Reading mutations in a minibinder against a DUF3224 protein

A tyrosine, able both to pack and to hydrogen-bond, stands out on the beta strands that form this binding site. The target is a DUF3224 domain-containing protein from Pseudomonadota, and the binder is a helical minibinder of 90 residues. Every structure and every effect on binding here is a computed prediction, not a measurement.

Target sequence: MKATASGRFDVKLAPEPLSEAAAASGLGRLSLDKRFHGDLDAVSQGEMLSFRSAEPGSAGYVAMERVQGSLHGRKGGFVLQHSATMTRGEAEQAIMVTPDSGTGELSGISGRLRITITAGEHFYDFDYTLP

Starting binder sequence: MSYVEKAKEAYLKVINNPNATLKEVKKAFAFVAIVDNYLGGKFLYGMGSISAKDLSKEEKKKAIKEQAKIGKYFKKLKDEILERIKKLSQ

Folding the sequences together gives this model.
């Protein structure tokens, strides 16, 4: 079964301490807290590692977040993993379901999520597959 | 107190203390770097609006320029703390 889920989300980012081993690395660590609305009716919590390059408009982050709620009425959860870059103002992203992270009615889920932003609001399109 | 003000305070606390320990100076560096990258991460997370097709080339350039100013400020703070770390590690 293949489907697309769409909607909006609210997101809160907060700075967090790095591990002692990474204290001098120059990286940033942020907590993620999201509320998804629409076809995905869920919340998530996660972590982000980020870095701002000296070159203007260049930066990157990686993140993982655990999503729990309902997807097209199916109850369960899954993990999303992110890789995103900006290269002198040009953005790229790859967000996908971590393999075999699905639970409950979402067991066996795989997929890719796209984030788009229009007028300052965050939208998602989640292309997923269930067995 | 804003995260920017907290970062400045952490920087001043170690830069103005010649007896600050390596552990204290590393902790200040880590916090300043975290705030810098939090602001950069917020910008990157919101950069869809900057990269959105409805923003002019000039608006996108202006937003990147403002972020570069913030990055330059934090780079100066981080470089000064890093120099202190190097001295204490010799």
């Amino acid at each position: 079964m293949k489907a697309t889920a769409s909607g909006r989300f609210d997101v809160k980012l907060a700075p967090e301490p790095l591990s002692e081993a990474a204290a001098a690395s120059g990286l940033g660590r942020l907590s993620l807290d999201k509320r998804f609305h629409g076809d995905l009716d869920a919340v998530s919590q996660g972590e982000m590692l980020s870095f701002r390059s000296a070159e203007p408009g260049s930066a990157g982050y990686v993140a993982m977040e655990r999503v729990q709620g309902s997807l097209h009425g199916r109850k369960g959860g899954f993990v999303l993993q992110h890789s995103a870059t900006m290269t002198r103002g040009e953005a790229e992203q790859a967000i996908m379901v971590t393999p075999d992270s699905g639970t409950g009615e979402l067991s066996g889920i795989s997929g890719r999520l796209r984030i788009t932003i229009t007028a300052g609001e965050h939208f998602y399109d989640f292309d997923y597959t269930l067995p | 107190m804003s995260y920017v003000e907290k970062a400045k305070e952490a920087y001043l606390k170690v830069i103005n203390n010649p007896n600050a320990t390596l552990k204290e100076v590393k902790k200040a560096f880590a916090f300043v770097a975290i705030v810098d990258n939090y602001l950069g991460g917020k910008f990157l997370y919101g950069m869809g609006s900057i990269s959105a097709k409805d923003l002019s080339k000039e608006e996108k350039k202006k937003a990147i320029k403002e972020q570069a100013k913030i990055g330059k400020y934090f780079k100066k703070l981080k470089d000064e703390i890093l120099e202190r770390i190097k001295k204490l590690s010799q």

That tyrosine is the target's Y61, and L44 and Y45 on the starting binder's second helix rest against it. Each variant carries one mutation and is compared with the parent, the best design up to that point.

1. Binder I34, in helix 2, lies against target P15, E16, P17 and L18. Is the predicted effect of I to M at position 34 on affinity positive, negative or null? Result: Positive, and this variant becomes the parent. Methionine keeps all those contacts except L18. Binder Y38 gains a hydrogen bond to the backbone of target L13, and binder N37 trades its bond to the target backbone at G26 for one at L27. The flexible, unbranched side chain may let the helix settle more comfortably.

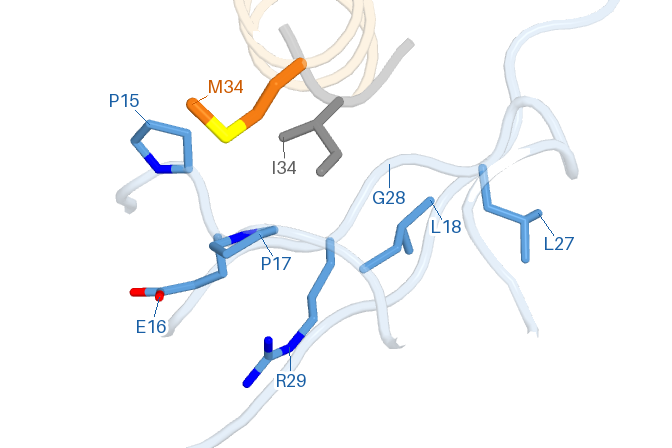
I to M at position 34, with the old side chain gray, the new one orange, and target residues including P15, E16, P17 and L18 blue. Each close-up shows one of several predicted models, with close polar atoms joined by dashes; a bond that most other predictions lack is treated as absent in the text.

2. Binder S49, in helix 2, touches target Y61 and A84. Claim: S to H at position 49 gives a better predicted binder than the parent. Agree or disagree? Result: Agree, it is predicted to bind far better, and the mutation is carried forward. Histidine hydrogen-bonds to target Y61 and Q93, packs against I115 and I117, and pairs backbone to backbone with I117. Binder Y45 also switches its hydrogen bond from target K34 to H122. A compact ring with two nitrogens seems well matched to this partly polar, partly greasy patch.

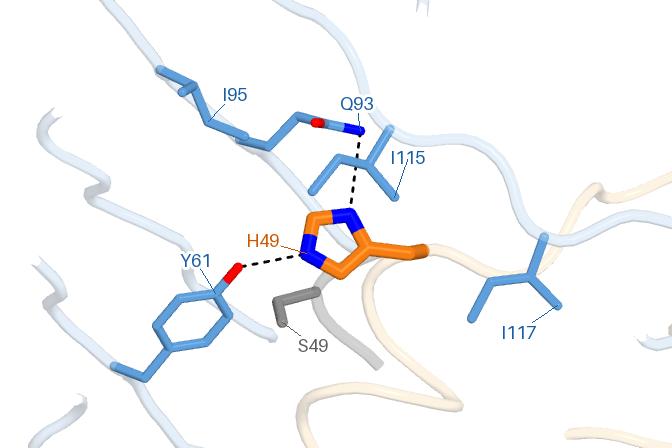
S to H at position 49 among target Y61, Q93, I95, I115 and I117, with the old binder laid onto the new pose.

3. Binder L44, in helix 2, rests on target A59, G60 and Y61. Does L to F at position 44 leave modelled binding increased, decreased or unchanged? Result: Greatly decreased. Phenylalanine touches target A59 and M86 but leaves G60 and Y61, and the binder shifts. The rigid ring is probably too bulky for a spot where the helix lies close to the strands.

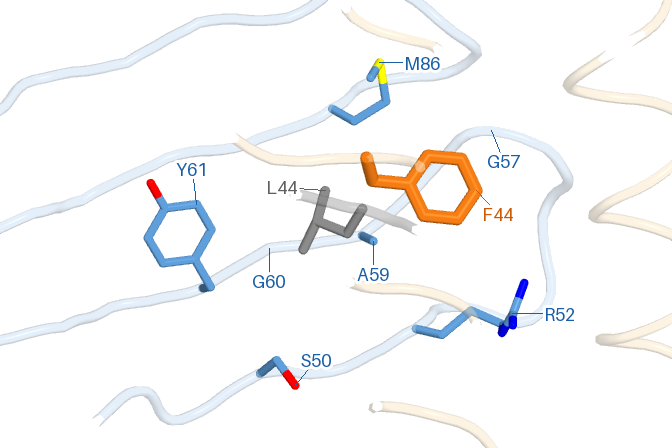
L to F at position 44, near target A59, G60, Y61 and M86.

4. Binder K42, in helix 2, only grazes target L13 and L30. Is the computed effect of K to Y at position 42 on affinity positive, negative or null? Result: Strongly negative. Tyrosine packs against target L13, but the binder moves, and its N37 and Y38 lose their hydrogen bonds to the target backbone at L27 and L13. Accommodating the ring appears to cost more than its contact returns.

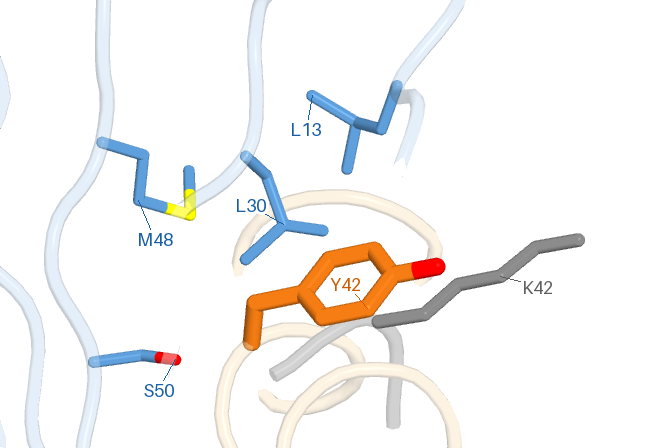
K to Y at position 42, with target L13, L30, M48 and S50.

5. Binder H49 hydrogen-bonds to target Y61 and Q93 and lies against I115 and I117. Claim: H to Y at position 49 improves predicted binding. Agree or disagree? Result: Disagree; it is predicted to bind far worse. Tyrosine sits against target M86 and G89 instead, giving up all of histidine's contacts, including the backbone pairing with I117. The longer side chain probably cannot place its polar group where histidine does.

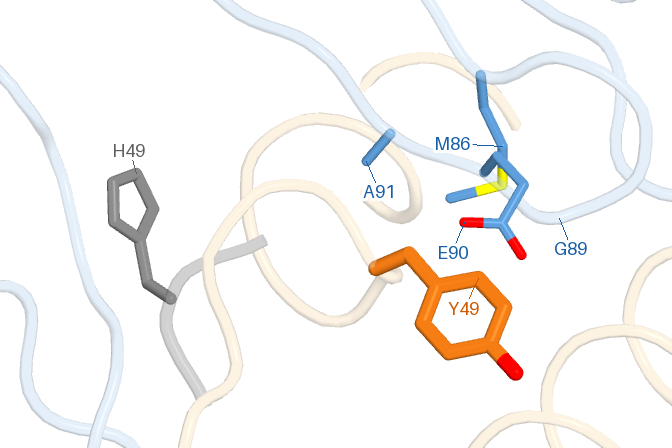
H to Y at position 49 beside target M86, G89, E90 and A91, with the old binder overlaid on the new pose.

6. Binder D54, in the loop after helix 2, touches target T118 and hydrogen-bonds to the backbone of A119. With D to I at position 54, is expected binding increased, decreased or unchanged? Result: Sharply decreased. Isoleucine still meets target T118, but its side chain cannot accept a hydrogen bond. No other contacts change, so the lost link to A119 is the likely cause.

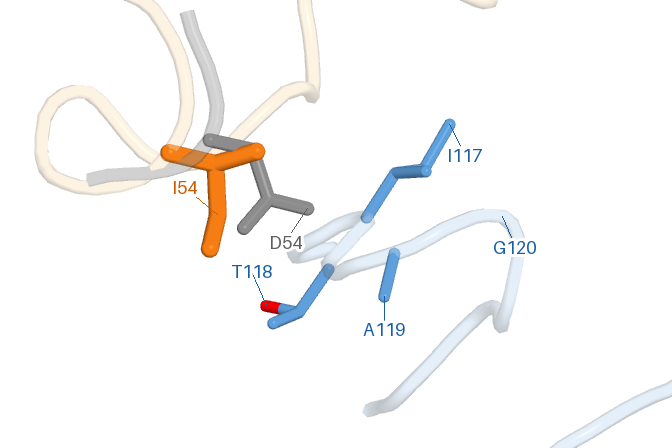
D to I at position 54, alongside target I117, T118, A119 and G120.

7. Binder I50, in the same loop, makes only glancing contact with target I117. Is the predicted effect of I to K at position 50 on affinity positive, negative or null? Result: Negative, by a wide margin. Lysine brushes the same residue just as lightly, and the contacts do not explain the drop. One possibility is that a hydrophobic side chain helps hold the loop in shape.

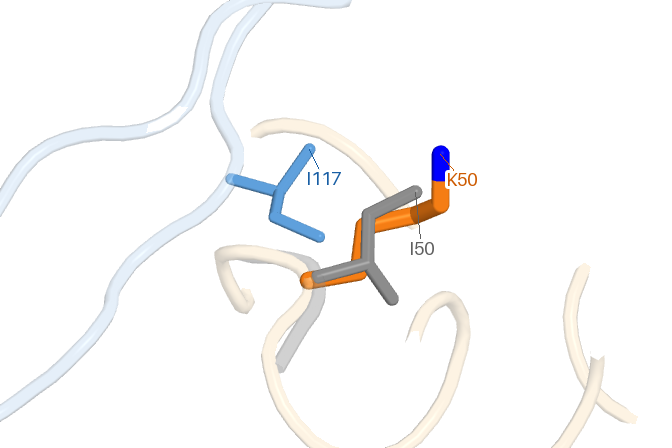
I to K at position 50, next to target I117.

8. Binder G41, in helix 2, scarcely reaches target L30, M48 and S50. Claim: G to V at position 41 makes a better modelled binder than the parent. Agree or disagree? Result: Disagree; modelled binding is much worse. Valine packs against all three, but binder N37 loses its hold on target L27, and binder M34 leaves target P17. Glycine may permit a close approach that a branched side chain obstructs.

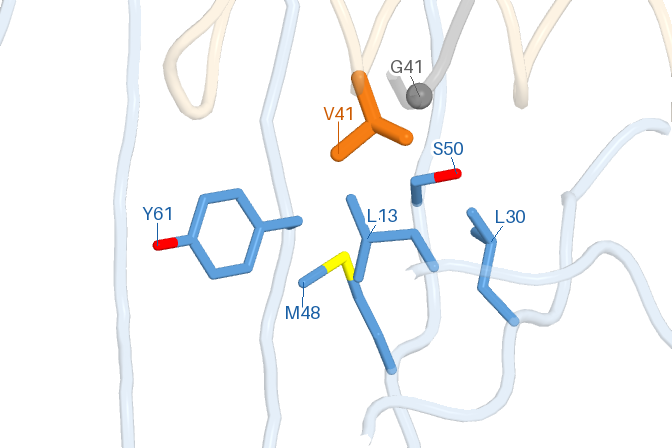
G to V at position 41, with target L13, L30, M48, S50 and Y61.

9. Binder Y45, in helix 2, contacts target V11, L13, Y61 and I117 and hydrogen-bonds to H122. Would you classify predicted binding after Y to W at position 45 as increased, decreased or unchanged? Result: Greatly decreased. Tryptophan lies on target A59, G60 and Y61, the bond to H122 now involves backbone, and the pose changes. The larger ring system apparently cannot take tyrosine's place.

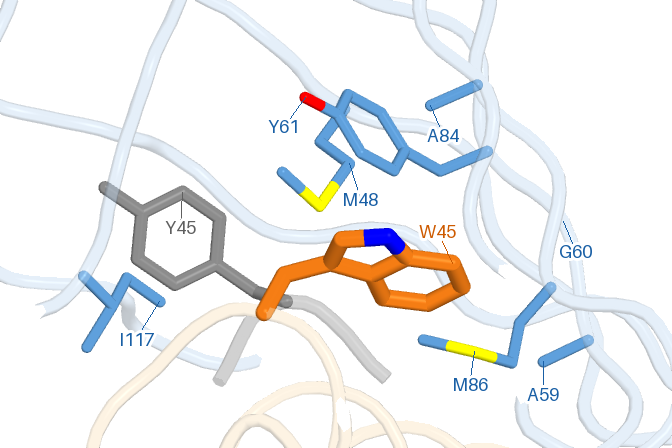
Y to W at position 45, among target residues including A59, G60, Y61 and I117.

10. Binder G71, in helix 3, is just within reach of target R52. Is the computed effect of G to M at position 71 on affinity positive, negative or null? Result: About null, so the parent stays. Methionine packs against target R52, and binder L44 picks up target M86. There seems to be room here, but leaning on a flexible arginine may add little.

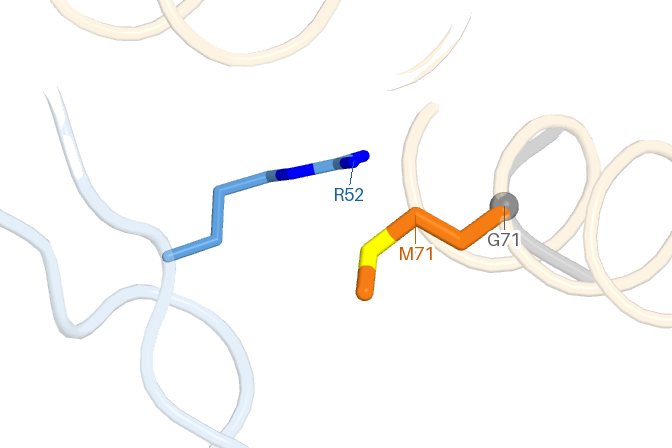
G to M at position 71, beside target R52.

11. Binder H49 bridges target Y61 and Q93 while its backbone pairs with I117. Claim: H to F at position 49 is expected to bind better than the parent. Agree or disagree? Result: Disagree; expected binding is far worse. Phenylalanine finds no lasting contact with the target, and binder Y45 loses its bond to target H122. Together with the tyrosine variant, this suggests that the site needs histidine's size and nitrogens, and that an aromatic ring alone is not enough.

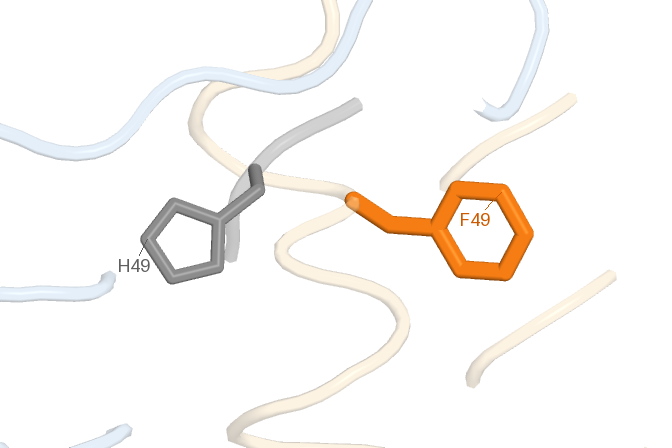
H to F at position 49, with the old binder laid onto the new pose and no target residue near enough to draw.

12. Binder M47, in helix 2, leans on target M86. Does M to I at position 47 leave predicted binding increased, decreased or unchanged? Result: Decreased, and heavily. Isoleucine still touches target M86, but binder Y45 moves from target V11 and H122 toward K34 and M48. Branching near the backbone may alter how the helix sits, with the cost paid at a nearby position.

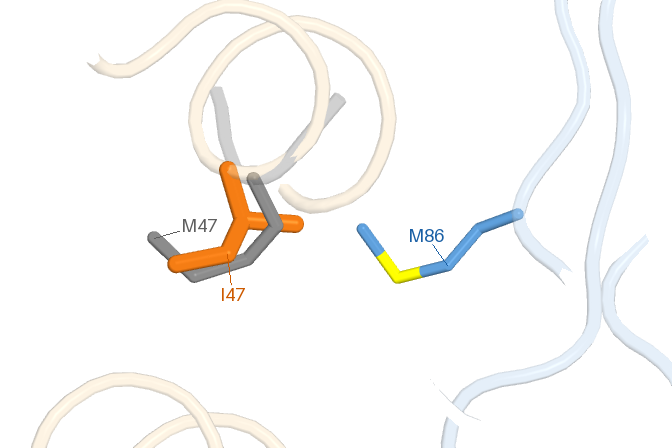
M to I at position 47, with target M86.

13. Binder D54 rests against target T118 and bonds to the backbone of A119. Is the modelled effect of D to W at position 54 on affinity positive, negative or null? Result: Strongly negative. Tryptophan covers both residues but loses the hydrogen bond, and binder Y45 parts from target H122. As with isoleucine, packing seems a poor substitute for the polar link.

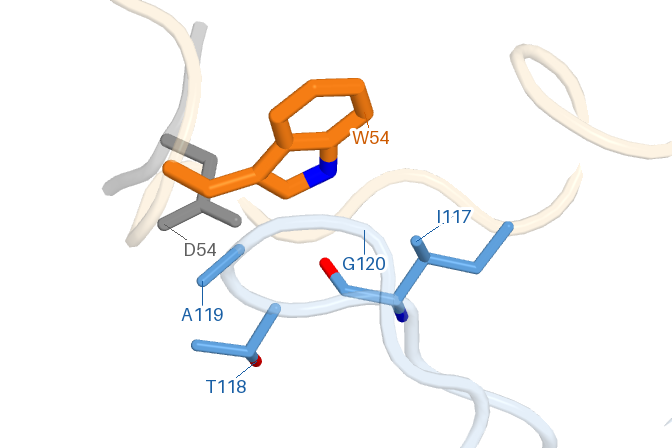
D to W at position 54, near target I117, T118, A119 and G120.

14. Binder I64, in helix 3, sits on target loop residues P56 and G57. Claim: I to L at position 64 improves computed binding. Agree or disagree? Result: Disagree; computed binding is much worse. Leucine keeps only G57, while binder K60 and Y45 lose their hydrogen bonds to target G89 and H122, respectively. The two side chains are isomers, so shape probably matters more here than greasiness.

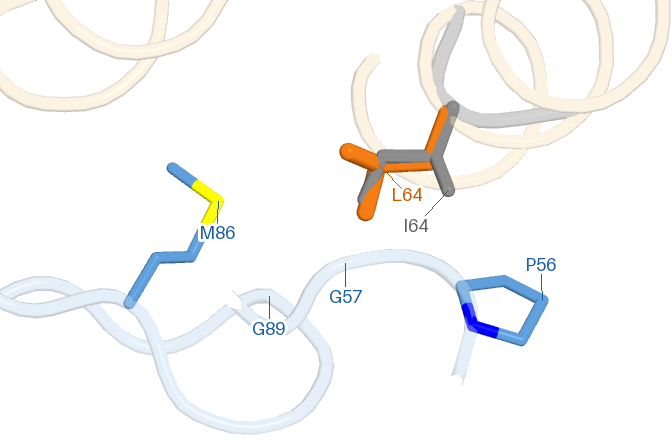
I to L at position 64, with target P56, G57, M86 and G89.

15. Binder S51, in the loop, forms a backbone-to-backbone hydrogen bond with target I117. After S to P at position 51, is predicted binding increased, decreased or unchanged? Result: Greatly decreased. Proline touches target T116, but the bond to I117 disappears, as does the one from binder D54 to target A119. Proline lacks an amide hydrogen and restricts the backbone, and either feature could spoil pairing with the strand.

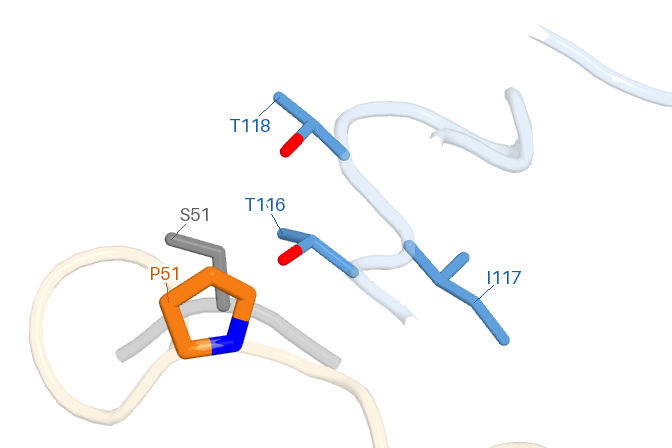
S to P at position 51, along target T116, I117 and T118.

16. Binder D54 offers a charged side chain to target T118 and the backbone of A119. Is the expected effect of D to T at position 54 on affinity positive, negative or null? Result: Negative, though less so than with isoleucine or tryptophan. Threonine keeps the bond to target A119 but stops packing against T118, which now hydrogen-bonds to binder S51. The retained bond plausibly softens the loss, while aspartate's shape or charge still fits better.

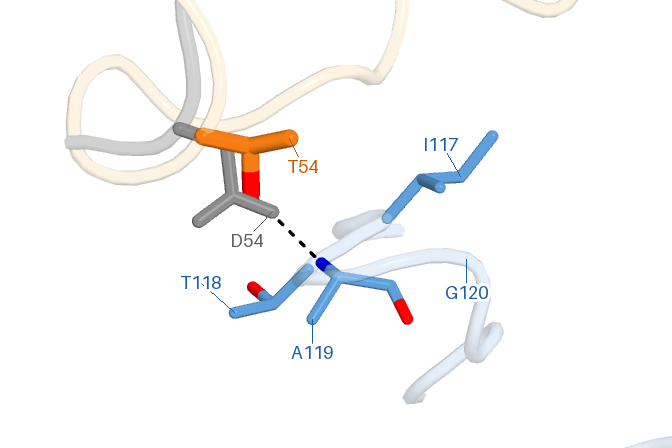
D to T at position 54, beside target I117, T118, A119 and G120.

17. Binder G48, in helix 2, lightly brushes target M86 and A91. Claim: G to V at position 48 gives a better predicted binder than the parent. Agree or disagree? Result: Agree, it is predicted to bind better, and the mutation is kept. Valine packs against target A84, M86 and A91, and binder L44 also reaches M86. Filling this hydrophobic space probably outweighs the packing lost between binder Y45 and target V11 and between binder H49 and target Y61.

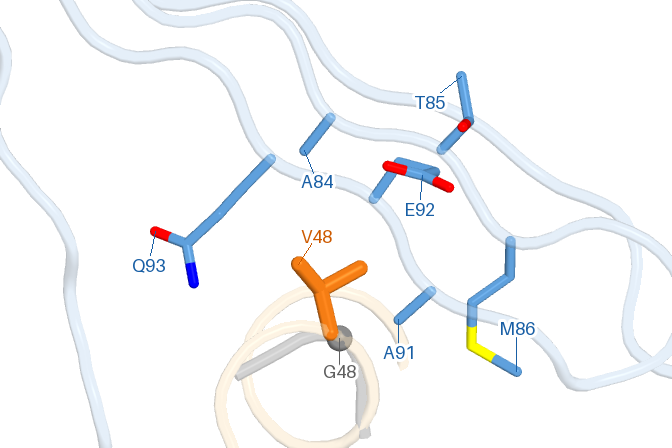
G to V at position 48, among target residues including A84, M86, A91 and Q93.

The best design overall is variant 17, which combines I to M at position 34, G to V at position 48 and S to H at position 49. It is predicted to bind far better than the start, and its interface is modelled with confidence.

Final binder sequence: MSYVEKAKEAYLKVINNPNATLKEVKKAFAFVAMVDNYLGGKFLYGMVHISAKDLSKEEKKKAIKEQAKIGKYFKKLKDEILERIKKLSQ

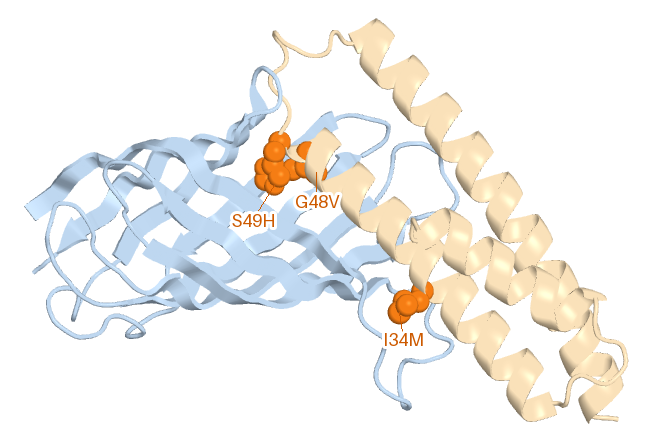
The whole final complex, with the target pale blue, the binder pale orange, and the side chains that differ from the start as orange spheres.

The predictions favor a binder that lays helix 2 across the target's strands, with histidine at position 49 bonding to target Y61 and Q93. Around it they favor tyrosine at 45 reaching target H122, leucine at 44, valine at 48, and flexible methionines at 34 and 47. Several much weaker predicted binders share the loss of the bond from binder Y45 to target H122.

In the binder's loop, they favor isoleucine over lysine at 50, a backbone at 51 free to pair with target I117, and aspartate at 54 for the backbone of target A119. On helix 3, isoleucine at 64 suits target P56 and G57. Binder D36 and K57 add salt bridges to target R52 and E90, and binder N37 and Y38 bond to the target backbone, though no variant tests those positions.

The predictions disfavor larger rings at binder positions 44, 45 and 49, tyrosine at 42, proline at 51 and hydrophobic side chains at 54. Added bulk seems to pay only where a hydrophobic space awaits it: replacing glycine with valine improves predicted binding at 48 and greatly weakens it at 41.